A phenylalanine on a strand of the MaoC domain protein marks this binding site, an aromatic side chain in a surface rich in acidic residues.

Target sequence: MTVYFEDLDEGDVLEFGSYDVTEAEIVEFAERYDPQWFHTQPERAREESHFGDLAASGWHTASMAMRLVVDGHFSEAAALGALGIEKLRWPNPTVPGDSLSVRVEVLETRRSESDPSRGLVTLNHTVTNQDGEVKLEMRPTVMYECRNSE

Starting minibinder: RNFRLRHLGKTPDKSMPLRVVVVVKNDKLLYLYIRYGGNEYQVELPFDEEEAKEIVSEVSREVGLPEKKGEMIRNVARRVAERAR

In silico complex, binder last:
Amino acid sequence: MTVYFEDLDEGDVLEFGSYDVTEAEIVEFAERYDPQWFHTQPERAREESHFGDLAASGWHTASMAMRLVVDGHFSEAAALGALGIEKLRWPNPTVPGDSLSVRVEVLETRRSESDPSRGLVTLNHTVTNQDGEVKLEMRPTVMYECRNSE
Amino acid sequence: RNFRLRHLGKTPDKSMPLRVVVVVKNDKLLYLYIRYGGNEYQVELPFDEEEAKEIVSEVSREVGLPEKKGEMIRNVARRVAERAR
Repeated sequence: MTVYFEDLDEGDVLEFGSYDVTEAEIVEFAERYDPQWFHTQPERAREESHFGDLAASGWHTASMAMRLVVDGHFSEAAALGALGIEKLRWPNPTVPGDSLSVRVEVLETRRSESDPSRGLVTLNHTVTNQDGEVKLEMRPTVMYECRNSE
Repeated sequence: RNFRLRHLGKTPDKSMPLRVVVVVKNDKLLYLYIRYGGNEYQVELPFDEEEAKEIVSEVSREVGLPEKKGEMIRNVARRVAERAR
């Protein structure tokens, strides 16, 4: 059954995982999209990077977060896409061996004034590893269909 | 056999927001940690989709979850189980 705008309440939280991060996927993503040496060269990163390890691109961390949120929420929701991201932070690097979970919180809901068949939901995604270290905070505003145009 | 619904206690917030944490216990079981209606619960959930659906339906009735919230939980649990395989 599809999740519509009216089904989401401010303060709702879904938290789930997991996504196992490998060295190979970090290098693969970075070689395509963010080929800085500390994302593509594991041995050099461990020896010379201020991260002290190979680190995933921040954009790769965001992509893994979206995969979790799509799997756990958006694939069964009447979501029409995001209007933007109000906040995007990478407090700690994602490294090989991290097991990522995401916490999705509904911060704000409001019906669109210009189109009563739609609602706007500001979500907060917090990604943590198995040790509770926060790897990403991402706060999109997402448009959803309303179940009824009332 | 019987699913396991465990009441973990009361919470100070009696509002209706649902909070759910889904945790993989092993290659066959999930735990759901549910806060709803001023209470907190733990539910053991098998990976089998039909069994999990029945258990979530029964838990929803027991804890007073609206049908729509129960379906959100089922969707998350199913996807987590699929990824754990």

Structures are modelled, and computation, not experiment, decides whether a substitution strengthens, weakens or preserves binding. The binder's second strand pairs with the backbone of target V13 and E15, while its second helix covers the phenylalanine, F16. Each round modifies the template, the best design so far.

Round 1. How does predicted affinity change with M16->R + K68->A?

Prediction: It rises sharply, and this variant becomes the template. Binder loop residue M16 has no steady partner, whereas arginine forms a salt bridge with target D9. On the second helix, alanine gives up K68's salt bridge to target D7 but still touches it, and removes a positive charge near target R147. Added attraction and reduced repulsion may both contribute.

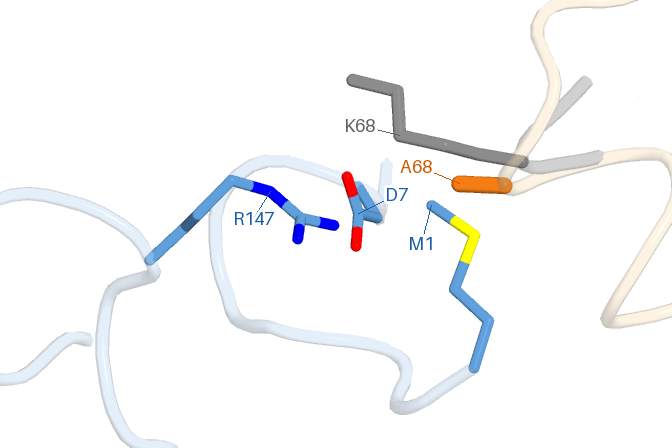
K68->A beside target M1, D7 and R147, with the old side chain gray, the new one orange and target residues blue. Throughout, dashed lines are the polar contacts of just the one model drawn; some don't hold up in repeat predictions, and the text doesn't count them.

Round 2. R16->Y + K69->H: keep or toss?

Prediction: Toss; modelled binding is far worse, with no reliable pose. In the template, R16 pairs with target D9, and helix residue K69 bridges target D9 and D12. Tyrosine and a mostly neutral histidine probably cannot replace those charges.

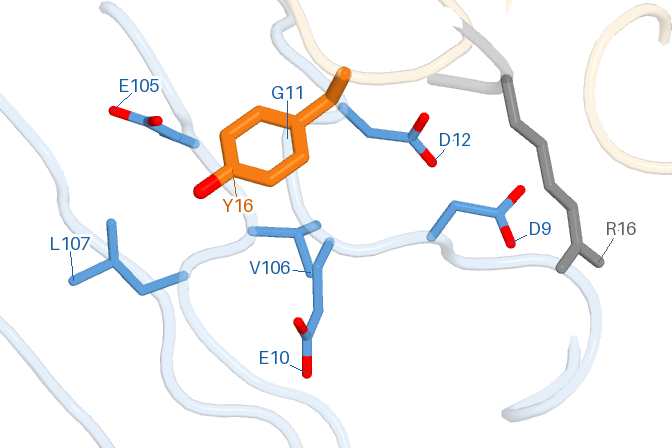
R16->Y overlaid on the template's pose, near target D9, E10 and D12.

Round 3. I need a binder at least as good as the template. Does V21->Y + R78->Y clear that bar?

Prediction: No, it is expected to fall far short, and its placement is uncertain. The binder's strand residue V21 rests against target E15, and its helix residue R78 pairs with target E76. Losing that salt bridge or accommodating two bulky rings could be responsible.

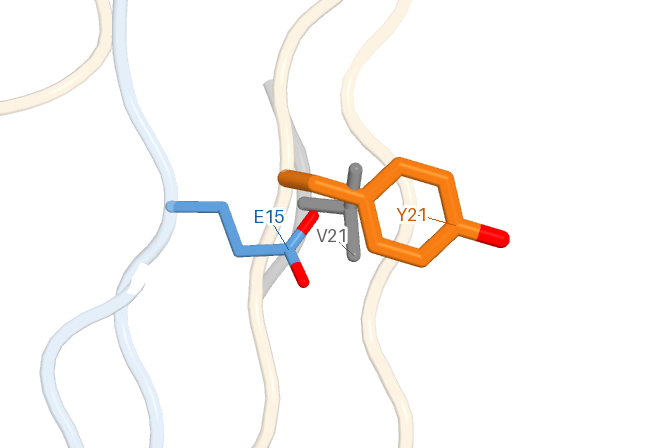
V21->Y beside target E15.

Round 4. Would L18->V + K69->F bind any differently from the template?

Prediction: Yes, far more weakly in the model, which finds no convincing complex. Binder L18 makes backbone hydrogen bonds to target D12 and V13, and valine might alter how that strand sits. Phenylalanine can reproduce neither K69's salt bridges nor its hydrogen bond to the backbone of target D7.

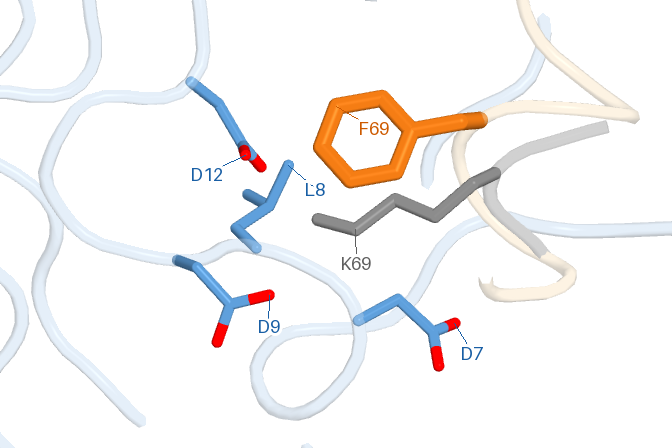
K69->F overlaid on the template's pose, near target D7, D9 and D12.

Round 5. Would dropping L18->K + V80->I from the panel mean missing a better binder?

Prediction: No; computed binding declines steeply, leaving no dependable pose. Lysine puts a charge on the binder's pairing strand, while isoleucine enlarges the helix side chain that meets target F16. Either could disturb the fit.

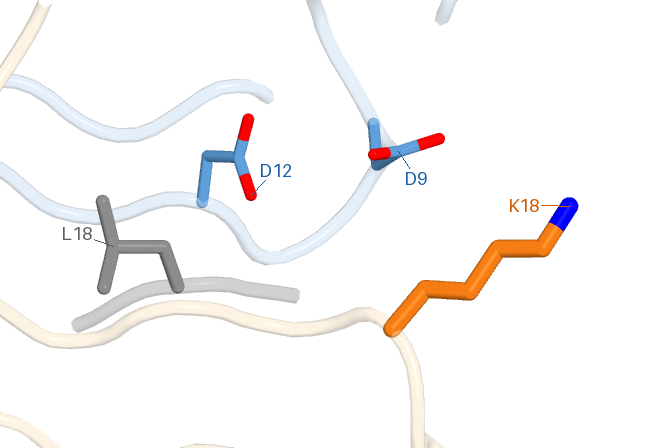
L18->K overlaid on the template's pose, near target D9 and D12.

Round 6. Is L18->S + E67->K favourable or unfavourable for binding?

Prediction: Strongly unfavourable, with no trustworthy modelled complex. Serine removes most of leucine's hydrophobic bulk, and lysine reverses the charge where the binder's helix touches target M1. Three different replacements now suggest that L18 matters, though none comes alone.

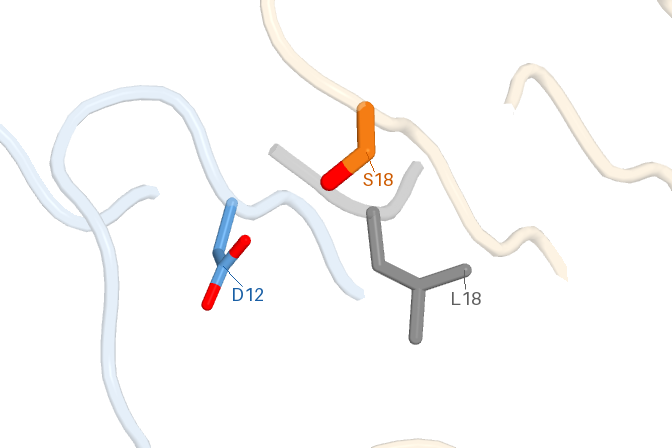
L18->S overlaid on the template's pose, near target D12.

Round 7. What happens to predicted affinity with E67->Y + E71->F?

Prediction: It falls heavily, and the binder cannot be placed reliably. Both binder glutamates lie against target M1. Aromatic rings often suit methionine, but here they may crowd it or cost the helix useful charges.

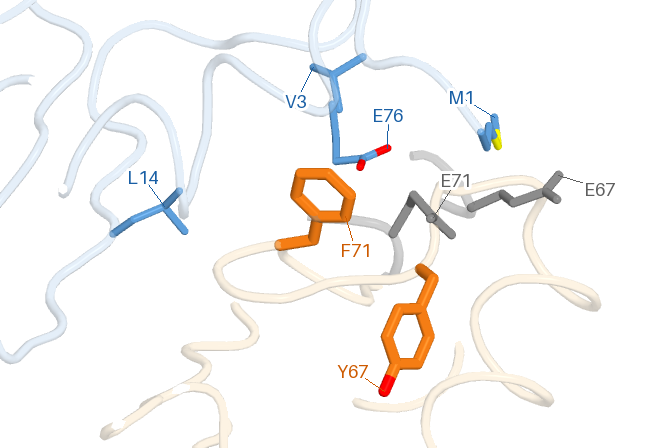
E67->Y + E71->F overlaid on the template's pose, near target M1, V3, L14 and E76.

Round 8. Keep or toss E71->A + R83->Q?

Prediction: Toss; computed binding worsens. Alanine still touches target M1. Binder R83, late in the second helix, forms a salt bridge with target D71, contacts target L68 and hydrogen-bonds to the backbone of target S18. Glutamine offers only a hydrogen bond to D71, a loss that probably outweighs a new contact between binder V22 and target F16.

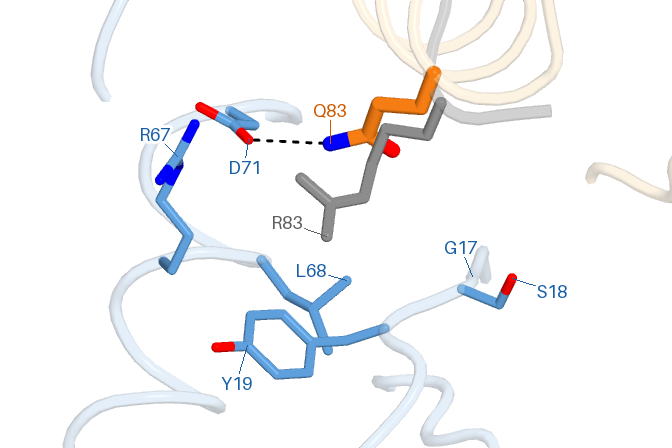
R83->Q among target S18, R67, L68 and D71.

Round 9. Does E71->F + R83->N at least match the template?

Prediction: No, it ranks far lower, without a credible pose. Asparagine is neutral and even shorter than glutamine, so it probably cannot span R83's partners. Phenylalanine beside target M1 may add to the damage.

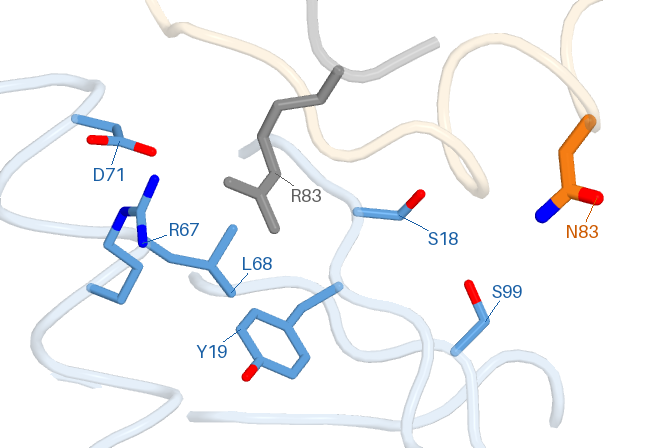
R83->N overlaid on the template's pose, near target S18, L68 and D71.

Round 10. Would R19->A + R78->P alter binding?

Prediction: Yes, it is expected to weaken greatly, and no clear pose emerges. Alanine removes a like charge near target R103, but also trims the side chain lying on target V13. Proline forfeits the salt bridge to target E76 and may kink the binder's helix.

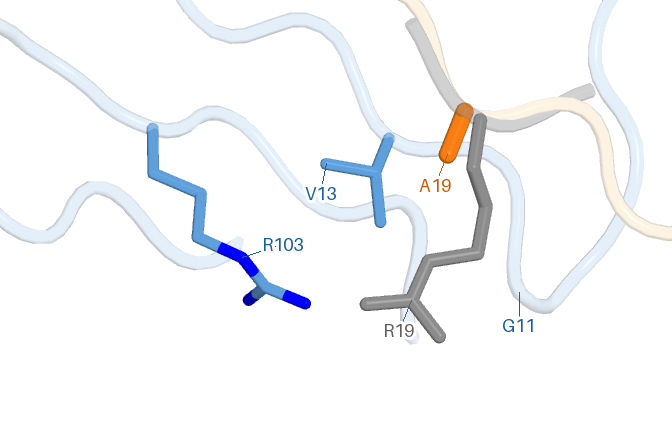
R19->A near target G11, V13 and R103.

Round 11. If I skip V21->A + K69->Y, do I miss a better binder?

Prediction: No; modelled binding is much poorer and the pose unresolved. Alanine offers target E15 less surface, and tyrosine removes the charge facing target D9 and D12. Every K69 replacement accompanies a large loss, suggesting that this acidic loop needs a positive partner.

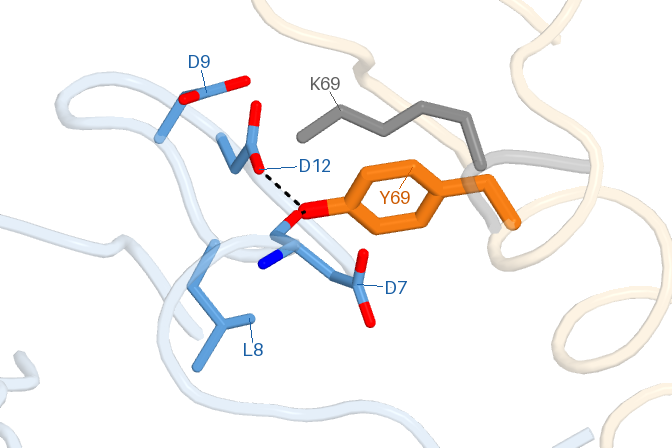
K69->Y near target D7, L8, D9 and D12.

Round 12. Is V21->R + R79->A favourable or unfavourable?

Prediction: Favourable in the model, and this becomes the template. Arginine keeps valine's contact with target E15 and may complement its charge, although no salt bridge appears. Alanine still touches target D71 but loses R79's salt bridge and hydrogen bond there, while binder R83 gains contact with target Y19. Neither substitution can be credited alone.

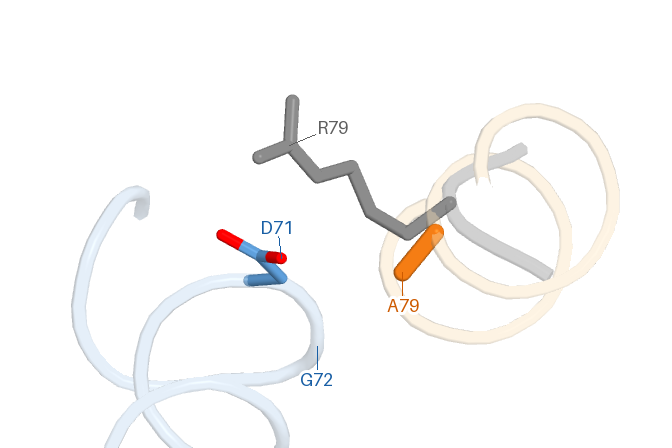
R79->A beside target D71 and G72.

Round 13. How does predicted affinity respond to R21->S + R83->Y?

Prediction: It holds about steady, so the template stays. Serine only grazes target E15. Tyrosine loses R83's salt bridge but lies against target S18, L68 and D71, hydrogen-bonds to D71 and brings no positive charge near target R67. Broad packing may compensate for the missing ion pair.

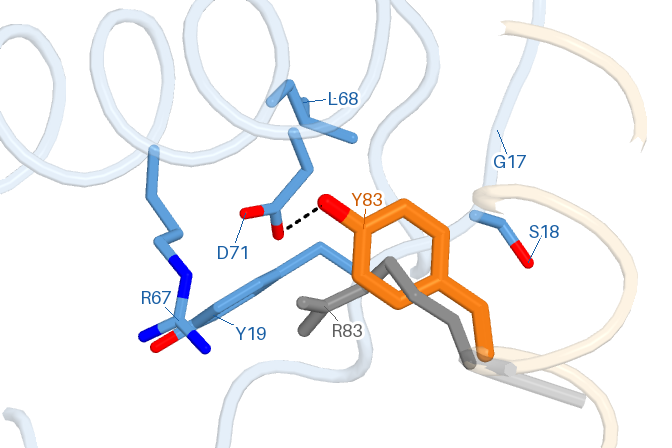
R83->Y among target S18, R67, L68 and D71.

Round 14. Y31->N + E71->A: keep or toss?

Prediction: Keep; computed binding improves, giving a new template. Binder position 31, on the third strand, has no steady target contact before or after, and alanine touches target M1 as glutamate does. The contacts do not explain the gain. Since E71->A is tolerated here, R83->Q is the likelier cause of the loss in round 8.

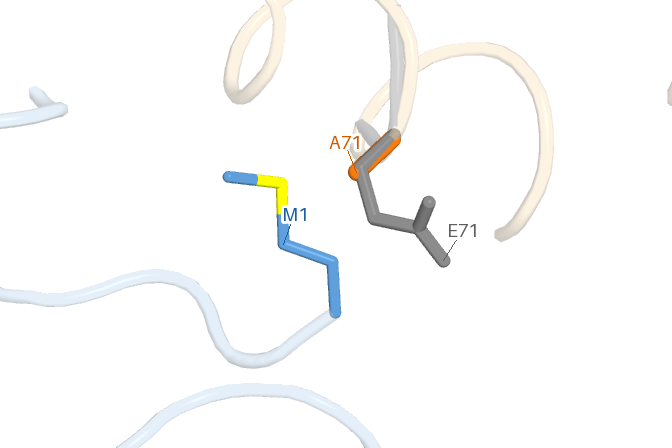
E71->A beside target M1.

Round 15. Is V20->A + R21->V at least as good as the template?

Prediction: Yes, it roughly matches in the model, but is not carried forward. Alanine loses V20's packing against target L14 yet keeps the backbone hydrogen bonds to target V13 and E15. Valine at binder position 21 still meets E15, and binder V76 gains contact with target G72. Preserved strand pairing may explain the tolerance.

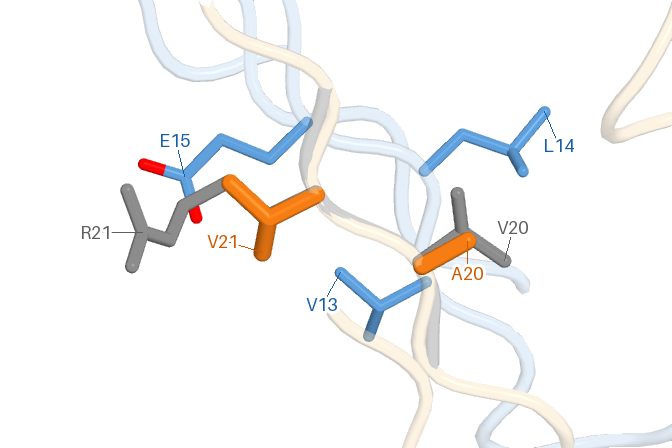
V20->A + R21->V along target V13, L14 and E15.

Round 16. Would L18->I + V20->A bind any differently?

Prediction: Yes, far more weakly, in a shifted modelled pose. Both positions lose their backbone hydrogen bonds to the target, and binder M72 leaves target L8 and L14. Because V20->A is tolerated in round 15, suspicion falls on isoleucine's branching next to the backbone, alone or combined with the smaller alanine.

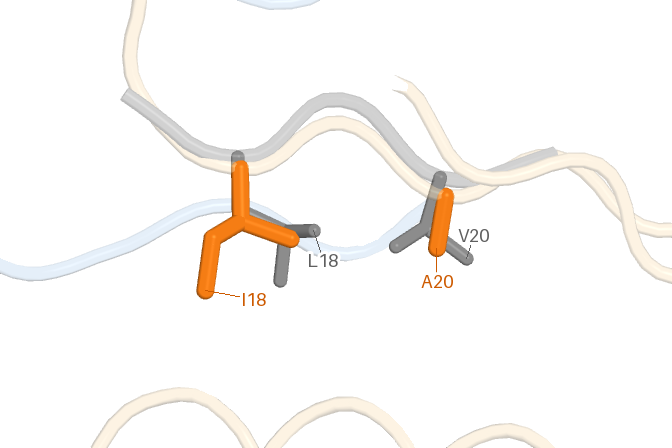
L18->I + V20->A, with the template overlaid on the variant's pose.

Round 17. Would omitting R21->V + V56->I mean missing a better binder?

Prediction: No; expected binding drops sharply, with no reliable pose. R21->V, facing target E15, is tolerated in round 15, and V56, on the binder's first helix, has no steady target contact. The contacts leave this unexplained, though isoleucine might disturb the binder's own packing.

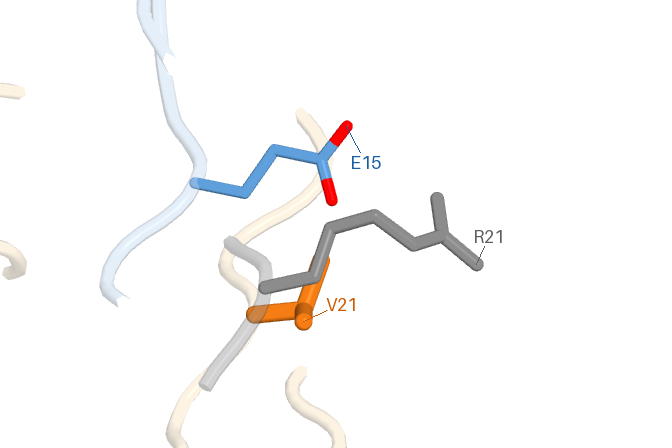
R21->V overlaid on the template's pose, beside target E15.

The best design is the round 14 template, predicted to bind far better than the start through a confidently modelled interface. It carries M16->R + V21->R + Y31->N + K68->A + E71->A + R79->A.

Final sequence: RNFRLRHLGKTPDKSRPLRVRVVVKNDKLLNLYIRYGGNEYQVELPFDEEEAKEIVSEVSREVGLPEAKGAMIRNVARAVAERAR

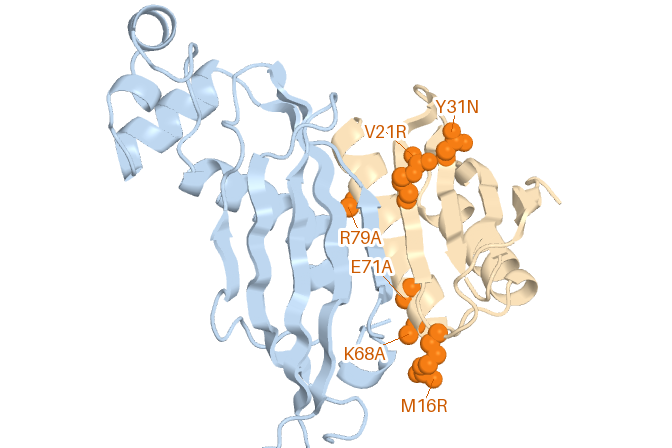
The final complex, with the target pale blue, the binder pale orange and side chains that differ from the start as orange spheres.

The predictions favour a binder whose positions 18, 20 and 22 pair with the backbone of target V13 and E15, with leucine retained at 18. They favour positive side chains at binder positions 16 and 69, facing target D9 and D12. Hydrophobic M72, V76 and V80 cover the target's L14 and F16 patch. Binder position 83 does best with a large side chain that both packs and hydrogen-bonds near target S18, L68 and D71, such as arginine or tyrosine. Alanine suffices at binder positions 68, 71 and 79, and position 21 accepts some variety.

Since substitutions come in pairs, individual blame remains an inference, but the predictions disfavour replacing the binder's L18, K69 or R78, putting phenylalanine at its position 71, or shortening its R83 to an amide.